# An antibody Fv meets an Rrf2 regulator, substitution by substitution

The starting design is an antibody Fv, modelled with both chains against an Rrf2 family transcriptional regulator. Nothing here is measured at the bench: every structure and effect comes from computational prediction.

Target: MTSELTVAIHAAVYLAHKNAPQSSDELAVNICTHPVRVRKIMAALCRAGIAVSQEGSEGGYRLCRSPQAITLRQIAEALNVALVESKWQSGDPEMSCLVASGMAREMDKIYRSLNEQCLESLDRLTLWDLLQDLFISQPENIIMKKKEELIHENLR

Starting design: VH: QVQLQQSGPGLVKPSQTLSLTCGISGDSVSNSYPEWNWLRQSPSRGLEWLGRTSVRLYWRNDYAVSMKSRITINPDTSRNQFSLQLNSVTPEDTAVYYCARVGGEDNPDGRFAFDVWGRGTLVTVSS VL: QSVLTQPPSASGTPGQRVTISCSGSSSNIGIFSVNWYQQVPGKPPKLLIYYNDERPSGVSDRFSGSKSGTSASLAISGLQSEDEADYYCEAPDLELAQDVFGGGTKLTVL

Predicted complex (target, then binder):
């Protein structure tokens, strides 16, 4: 299931952007998901040494590696999720027909190979690549944000 | 060992197009880990990043906001090189132009830094 | 005006320790790692420090880097005459969505 990967990457990008501790509630608002889900995912990132949690009133999560040093592969591996998988196997290993008894192993080899290719692609993307893509494609967005702030202040 | 060889004219007239080429040996422009960059250096502005071409999931080009309207960077896989075109130049574009590699996860000695540089090409914009 | 601010010059005598500062903001050094480059006159820049404090192979351990908040520092211990060069800091900047450099510091060895 790739939705956990989406939440983890989104959380990591947001933490890099904010450059300050963020609570599971703050992350959940930005990601549009539940804080319990965020805490579970952030626990995995913390175990992998990608993020740290801080206690107290100034607490929350922050990254403990530079965004340039955090690949999407590292995040996927921290979650231990398969990007391509089958939830059930075909055939039956007890059957005498070699197709019936052997195809599940052949499909496992294929899925493992496809997953490694996906991980190799994710290894080429960092949090900085995502941040740069979000901001370099939006120079007008920065201008529009300033215009929206001025309009908001004038109308409110 | 990765080396970058720059070529192109050193004198360009105002309003014309500056055109430079960077040849790559010991690596490939289509390698999906590094980024292939153009920078320039002048006494008044120091070092400036101009743009890059790279292959991650797909070919992409990224350009400095100030240069976006005038700049094109093109990879050439058959010749293993990448080019810079800068349109409508003025004397303020006079600088030493560098091509440079940013290494990726495959480079333990400078990952995500400009780890290989060309020798530089002085381009003077003057009539 | 460069996005990252460095003193335009620095100096020291052989054997001394010299530091060169690089002042940025929350959109660059506050978020990202800093790299340092040495440029001898007439030559291209050479990578000196990456990831705030890492040295490439072949760079003397007399060079060290650090980062605190939105500022970075390059230190050169045991100053030698061949350290006379220009030094640049560099980092990504999120708001500009590009790499930015300091204005450079000319180091003179007296």
């Amino acid at each position: 299931m790739t939705s956990e990967l989406t939440v983890a990457i989104h959380a990591a990008v947001y933490l890099a952007h904010k450059n300050a501790p963020q609570s599971s509630d703050e992350l959940a608002v930005n990601i549009c998901t539940h804080p319990v889900r965020v805490r579970k995912i952030m626990a995995a990132l913390c175990r992998a040494g990608i993020a740290v949690s801080q206690e107290g009133s100034e607490g929350g999560y922050r990254l403990c590696r530079s965004p340039q040093a955090i690949t999407l592969r590292q995040i996927a591996e921290a979650l231990n999720v398969a990007l391509v998988e089958s939830k059930w196997q075909s055939g039956d290993p007890e059957m005498s027909c070699l197709v019936a008894s052997g195809m599940a192993r052949e499909m496992d080899k294929i899925y493992r190979s496809l997953n490694e290719q996906c991980l190799e692609s994710l290894d080429r993307l960092t949090l900085w690549d995502l941040l740069q893509d979000l901001f370099i494609s939006q120079p007008e967005n920065i201008i529009m944000k300033k215009k929206e702030e001025l309009i908001h202040e004038n109308l409110r | 060992q990765v080396q970058l060889q720059q070529s192109g004219p050193g004198l360009v007239k105002p309003s014309q197009t500056l055109s430079l080429t960077c040849g790559i040996s010991g690596d490939s422009v289509s390698n999906s880990y590094p980024e292939w960059n153009w920078l320039r250096q002048s006494p008044s502005r120091g070092l400036e990043w101009l743009g890059r071409t790279s292959v991650r999931l797909y070919w992409r080009n990224d350009y400095a906001v100030s240069m976006k309207s005038r700049i094109t960077i093109n990879p050439d896989t058959s010749r293993n090189q990448f080019s810079l075109q800068l349109n409508s130049v003025t004397p303020e574009d006079t600088a030493v132009y560098y091509c440079a590699r940013v290494g990726g996860e495959d480079n333990p000695d400078g990952r995500f830094a400009f780890d290989v540089w060309g020798r530089g090409t002085l381009v003077t914009v003057s009539s | 005006q460069s996005v990252l601010t460095q003193p335009p010059s620095a100096s020291g005598t052989p054997g001394q320790r010299v530091t060169i500062s690089c002042s940025g903001s929350s959109s660059n050094i506050g978020i990202f790692s800093v790299n340092w480059y040495q440029q001898v006159p007439g030559k291209p820049p050479k990578l000196l420090i990456y990831y705030n404090d890492e040295r490439p192979s072949g760079v003397s351990d007399r060079f060290s880097g650090s980062k605190s908040g939105t500022s970075a520092s390059l230190a050169i211990s045991g100053l030698q005459s061949e350290d006379e060069a220009d030094y640049y800091c560099e980092a990504p900047d999120l708001e500009l969505a590009q790499d930015v450099f300091g204005g450079g510091t000319k180091l003179t060895v007296l």

Numbering runs sequentially along each chain rather than following an antibody scheme.

The heavy chain lies along the target from Ser121 to Ile136, with heavy-chain Arg56 forming a salt bridge to target Asp129. The light chain covers target Asn19, Pro67, Gln68 and Trp128, mostly with nonpolar side chains. Each candidate is compared with the parent, the best design up to that point.

## 1. What comes of heavy-chain serine 32 to tyrosine, with light-chain serine 26 to leucine and leucine 94 to tryptophan?

Prediction: The calculation strongly disfavors this candidate. In the parent, heavy-chain Ser32 hydrogen-bonds to target Arg124, light-chain Ser26 grazes target Asn19, and light-chain Leu94 rests against target His17, Leu131 and Phe135. All three replacements are bulkier, so crowding is plausible, but no reliable pose emerges to show it.

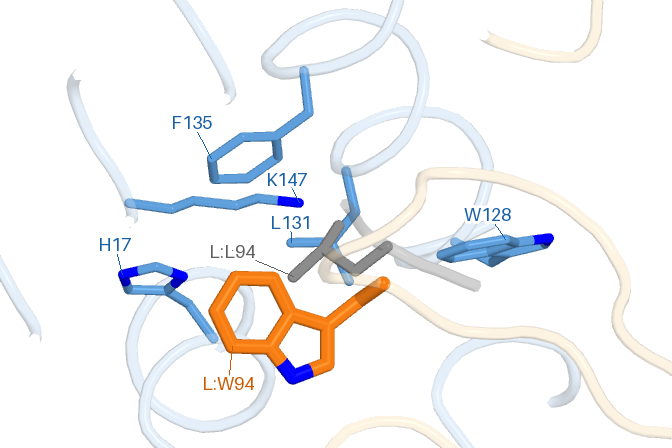
Light-chain leucine 94 (gray) to tryptophan (orange), with target residues in blue, including His17, Leu131 and Phe135. In every panel, a dashed line is a polar contact in that particular model; only those that persist from model to model count as bonds in the text.

## 2. What about heavy-chain serine 32 to methionine?

Prediction: The modelled interaction gets weaker, and the binder's placement becomes uncertain. Methionine lacks the hydroxyl that this CDR-H1 serine offers target Arg124, and it needs more room. Either could matter.

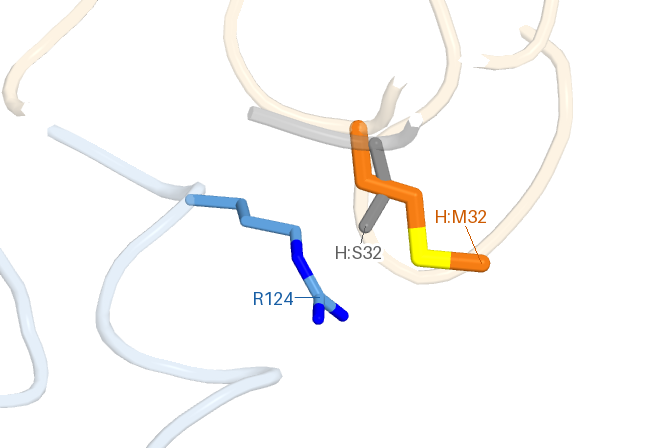
Heavy-chain serine 32 to methionine, beside target Arg124.

## 3. How does light-chain tyrosine 51 to methionine fare?

Prediction: The modelled interaction is essentially unchanged, and the parent stays. The CDR-L2 ring leans on target Ala69, which methionine only brushes, suggesting that this contact contributes little.

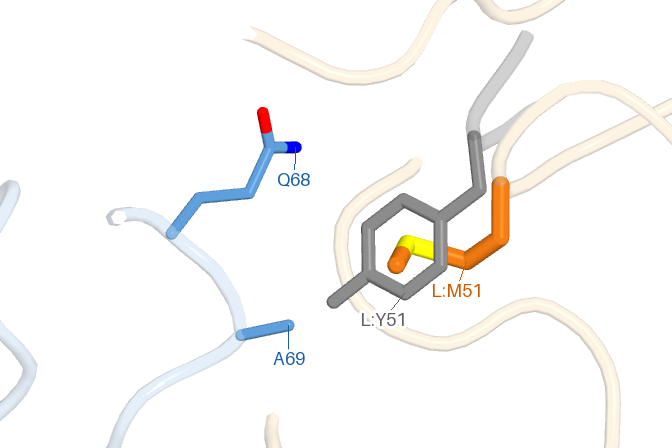
Light-chain tyrosine 51 to methionine, near target Gln68 and Ala69.

## 4. What follows from heavy-chain arginine 52 to serine and arginine 60 to lysine, with light-chain glutamine 98 to lysine?

Prediction: The modelled interaction gets much weaker. Heavy-chain Arg60 lies against target Asp133, while the other two residues skim target Gln132. Losing two CDR-H2 arginines near an acidic helix may be costly, but the candidate has no dependable pose and the substitutions cannot be separated.

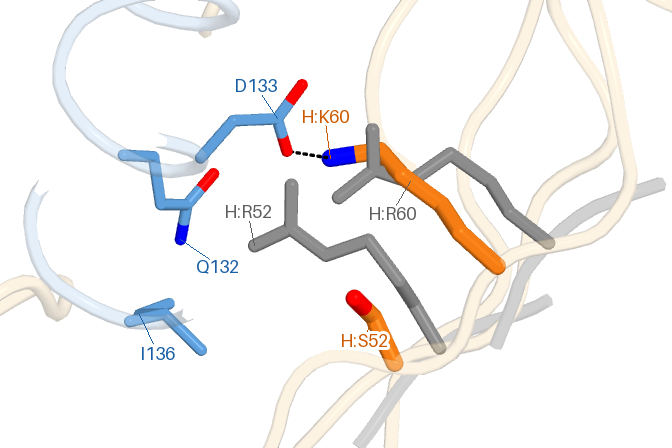
Heavy-chain arginine 60 to lysine and arginine 52 to serine, with target Gln132, Asp133 and Ile136.

## 5. What does light-chain phenylalanine 32 to tryptophan do?

Prediction: It is heavily disfavored by the calculation, which finds no convincing pose. This CDR-L1 phenylalanine nestles against target Pro67, Gln68 and Trp128. The site may be too closely fitted for a larger ring system.

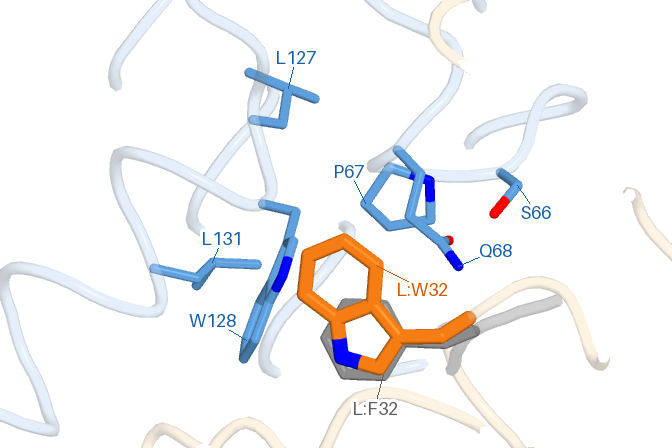
Light-chain phenylalanine 32 to tryptophan, with the variant laid onto the parent's pose near target Pro67, Gln68 and Trp128.

## 6. And light-chain proline 92 to glycine?

Prediction: The modelled interaction weakens sharply, leaving the pose unresolved. Proline presses against target Trp128 and restrains the CDR-L3 backbone. Glycine probably gives up both the packing and the stiffness.

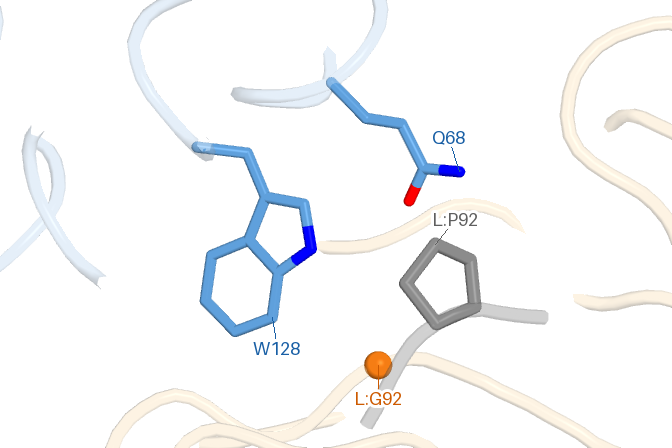
Light-chain proline 92 to glycine, near target Gln68 and Trp128.

## 7. What happens with light-chain glycine 30 to asparagine, isoleucine 31 to phenylalanine and proline 92 to leucine?

Prediction: The calculation disfavors the trio by a wide margin and cannot place the binder reliably. The parent's Gly30 and Ile31 sit by target Asn19, with Ile31 also against target Pro67. Given candidate 6, losing the proline is a suspect, though the CDR-L1 changes are not tested separately.

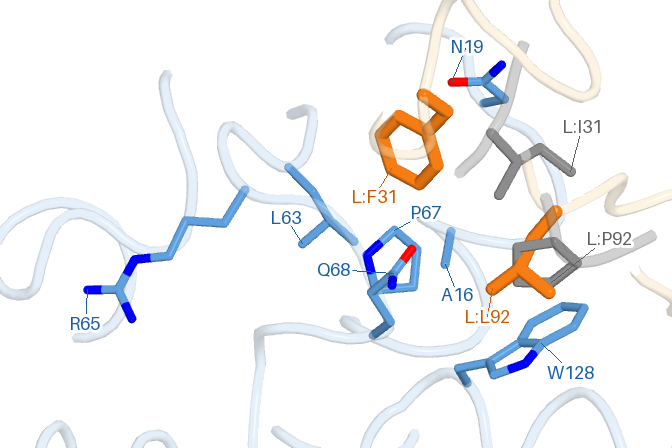
Light-chain isoleucine 31 to phenylalanine and proline 92 to leucine, with target Asn19, Pro67 and Trp128.

## 8. How does heavy-chain arginine 111 to tryptophan fare?

Prediction: This candidate is disfavored by the calculation, and its pose is uncertain. The CDR-H3 arginine makes only glancing contact with target Ala69, too little to explain the result.

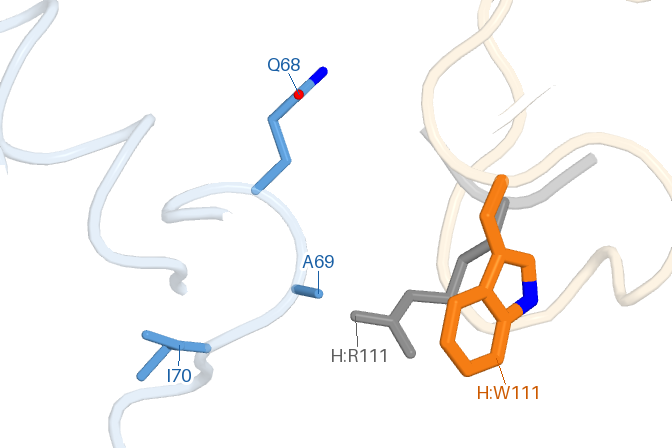
Heavy-chain arginine 111 to tryptophan, near target Gln68, Ala69 and Ile70.

## 9. What comes of heavy-chain arginine 60 to glutamate?

Prediction: The modelled interaction becomes far weaker, with no trustworthy pose. The substitution turns a positive charge negative right beside target Asp133, so repulsion is a likely contributor.

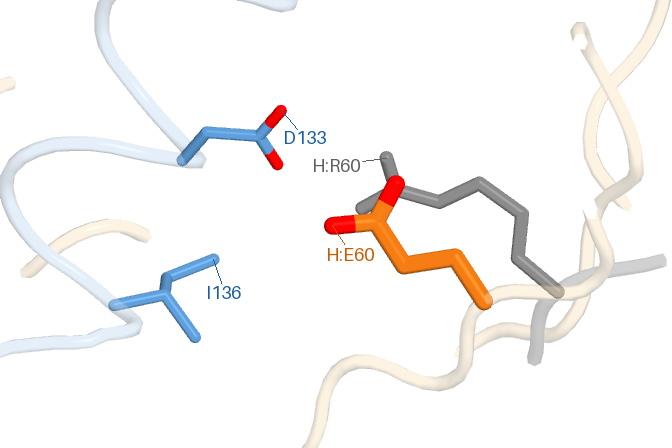
Heavy-chain arginine 60 to glutamate, beside target Asp133 and Ile136.

## 10. What about heavy-chain serine 32 to leucine, with light-chain phenylalanine 32 to tyrosine and aspartate 99 to leucine?

Prediction: The combination is strongly disfavored by the calculation and yields no settled pose. It removes the serine's hydrogen bond to target Arg124 and adds a hydroxyl to the ring beside target Trp128. Light-chain Asp99 has no lasting target contact in the parent. Any of the three could contribute.

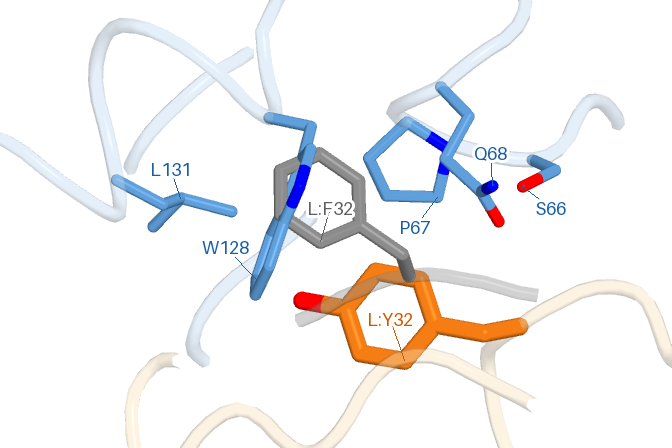
Light-chain phenylalanine 32 to tyrosine, with target Pro67, Gln68 and Trp128.

## 11. What does light-chain phenylalanine 32 to proline do?

Prediction: The modelled interaction gets weaker, and the pose is again in doubt. Proline offers target Pro67 and Trp128 less surface and may distort CDR-L1. With larger and smaller replacements both losing, phenylalanine seems a particular fit.

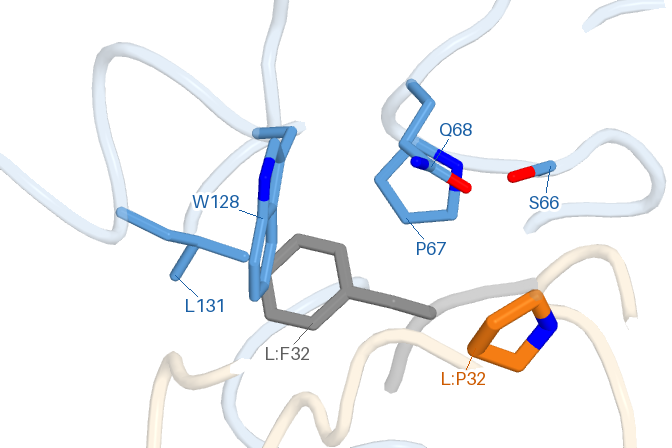
Light-chain phenylalanine 32 to proline, with target Pro67, Gln68 and Trp128.

## 12. And heavy-chain aspartate 106 to glycine?

Prediction: The calculation favors this candidate, which becomes the parent. Neither residue makes steady contact with the target, but the pose shifts, moving light-chain Leu94 from target His17 and Leu131 to Ala16 and Asn19. The effect appears indirect, perhaps arising from a more flexible or less negative CDR-H3.

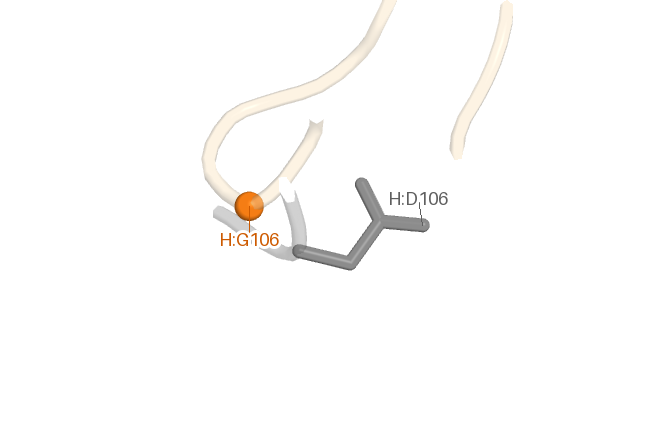
Heavy-chain aspartate 106 to glycine, with no target residue close enough to be drawn.

## 13. What follows from heavy-chain asparagine 61 to valine, with light-chain serine 33 to aspartate and leucine 94 to methionine?

Prediction: The modelled interaction gets weaker. Light-chain Met94 keeps target Ala16 and trades Asn19 for His17, Trp128 and Leu131, while Asp33 grazes target Ser66 instead of Gln68. As the pose shifts, heavy-chain position 61 leaves the target, and light-chain Ile31 loses a backbone hydrogen bond to target Ser66. Wider packing at one position evidently does not ensure a better interface.

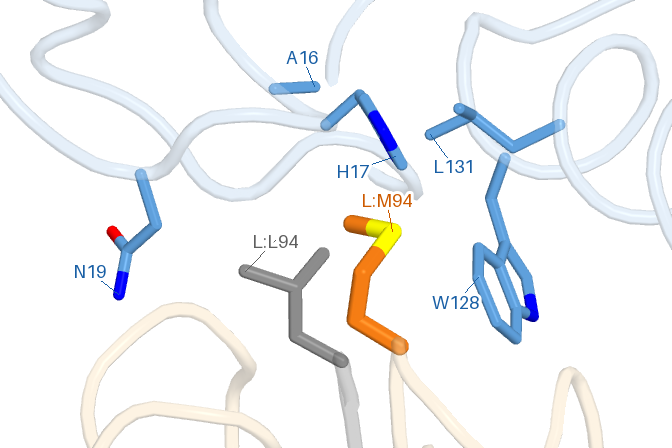
Light-chain leucine 94 to methionine, among target Ala16, His17, Asn19, Trp128 and Leu131.

## 14. How does light-chain isoleucine 31 to tyrosine fare?

Prediction: The modelled interaction gets much stronger, and this becomes the parent. Tyrosine keeps isoleucine's contact with target Asn19 and its backbone hydrogen bond to Ser66. It adds packing against target Ala16 and Pro67, plus a hydrogen bond to the Ala16 backbone. A ring tipped with a hydroxyl seems well suited to this partly polar surface. Nearby, light-chain Ser33 gains a backbone hydrogen bond to target Gln68.

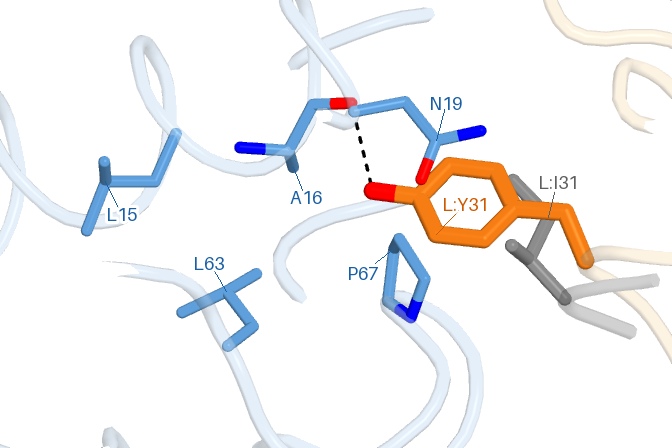
Light-chain isoleucine 31 to tyrosine, with target Ala16, Asn19 and Pro67.

## 15. What happens with heavy-chain arginine 56 to lysine, asparagine 61 to isoleucine and phenylalanine 112 to asparagine?

Prediction: The trio is favored by the calculation and is carried forward. Lys56 preserves the salt bridge to target Asp129 but gives up arginine's contacts with target Arg124 and Leu125. Ile61 keeps a backbone pairing with target Gln138 and now packs against it. The hydrogen bond from position 61 to target Ser137 goes, while heavy-chain Asp62 gains one. Asn112 merely brushes target Gln68, where phenylalanine packed. No single substitution can take the credit.

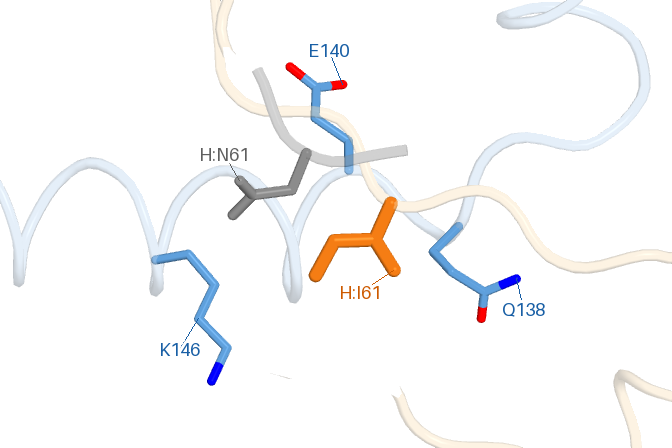
Heavy-chain asparagine 61 to isoleucine, with target Gln138, Glu140 and Lys146.

## 16. What comes of heavy-chain arginine 52 to valine, tryptophan 59 to valine and isoleucine 61 to lysine?

Prediction: The modelled interaction gets far weaker. The pose shifts and all three CDR-H2 positions disengage, losing a light touch on target Gln132, packing on Lys147 and the backbone pairing with Gln138. Heavy-chain Asp62 also ends up near the like charge of target Asp133. The loop's hold seems important, though the responsible substitution is unclear.

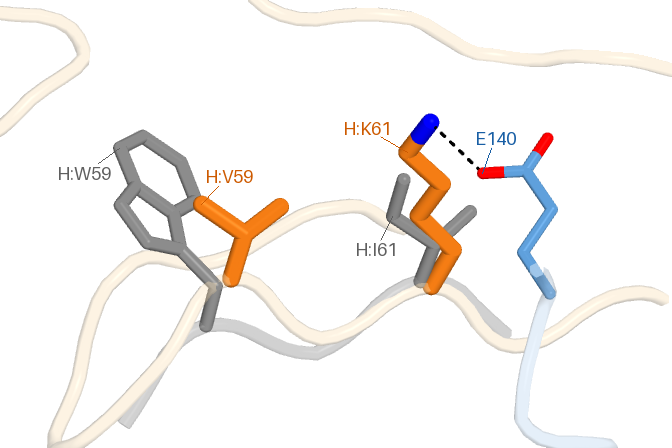
Heavy-chain isoleucine 61 to lysine and tryptophan 59 to valine, with the old binder laid onto the new pose near target Glu140.

## 17. What does light-chain leucine 94 to phenylalanine do?

Prediction: The calculation strongly disfavors it. Leucine packs against target His17 and Asn19, whereas the ring exchanges His17 for Trp128. Light-chain Ser26 also loses its backbone hydrogen bond to target Asn19. Leucine's compact, branched shape may fit best, consistent with the combinations carrying tryptophan or methionine here.

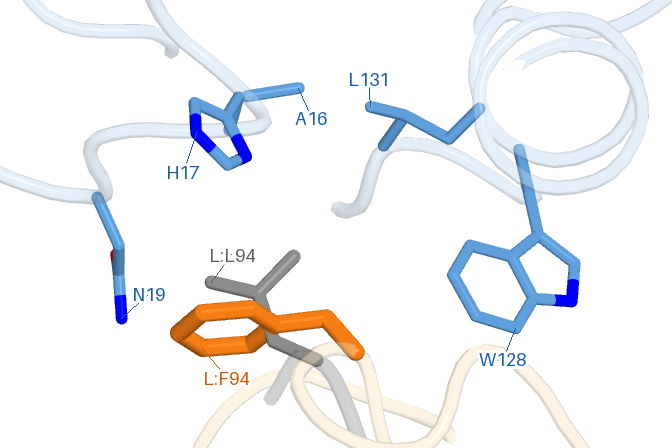
Light-chain leucine 94 to phenylalanine, with target His17, Asn19 and Trp128.

## What this target wants from a binder

Candidate 15 is the best design overall, with a confidently modelled interface and a predicted interaction much stronger than at the start. It carries light-chain Tyr31 and heavy-chain Lys56, Ile61, Gly106 and Asn112.

Final design: VH: QVQLQQSGPGLVKPSQTLSLTCGISGDSVSNSYPEWNWLRQSPSRGLEWLGRTSVKLYWRIDYAVSMKSRITINPDTSRNQFSLQLNSVTPEDTAVYYCARVGGEGNPDGRNAFDVWGRGTLVTVSS VL: QSVLTQPPSASGTPGQRVTISCSGSSSNIGYFSVNWYQQVPGKPPKLLIYYNDERPSGVSDRFSGSKSGTSASLAISGLQSEDEADYYCEAPDLELAQDVFGGGTKLTVL

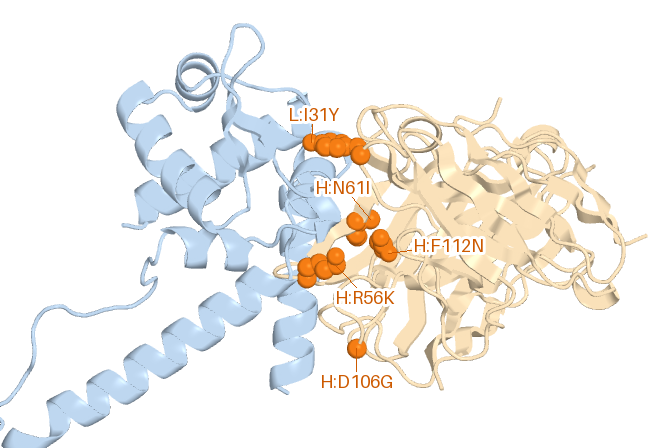
The final complex, with the target pale blue, the binder pale orange and the side chains that differ from the start as orange spheres.

On the light chain, the predictions favor tyrosine at 31, where it both packs and hydrogen-bonds to target Ala16. They favor phenylalanine at 32 and proline at 92 against target Trp128, and leucine at 94 beside target His17 and Asn19.

On the heavy chain, they favor positive side chains at 56 and 60, facing target Asp129 and Asp133, and a small serine at 32 beside target Arg124. Glycine is preferred to aspartate at 106. Backbone pairing between position 61 and target Gln138, and Trp59 against target Lys147, also look worth keeping, though that evidence comes from combined substitutions.

The predictions argue against a negative charge at heavy-chain 60, extra bulk at heavy-chain 32 or light-chain 32 and 94, and the loss of light-chain Pro92.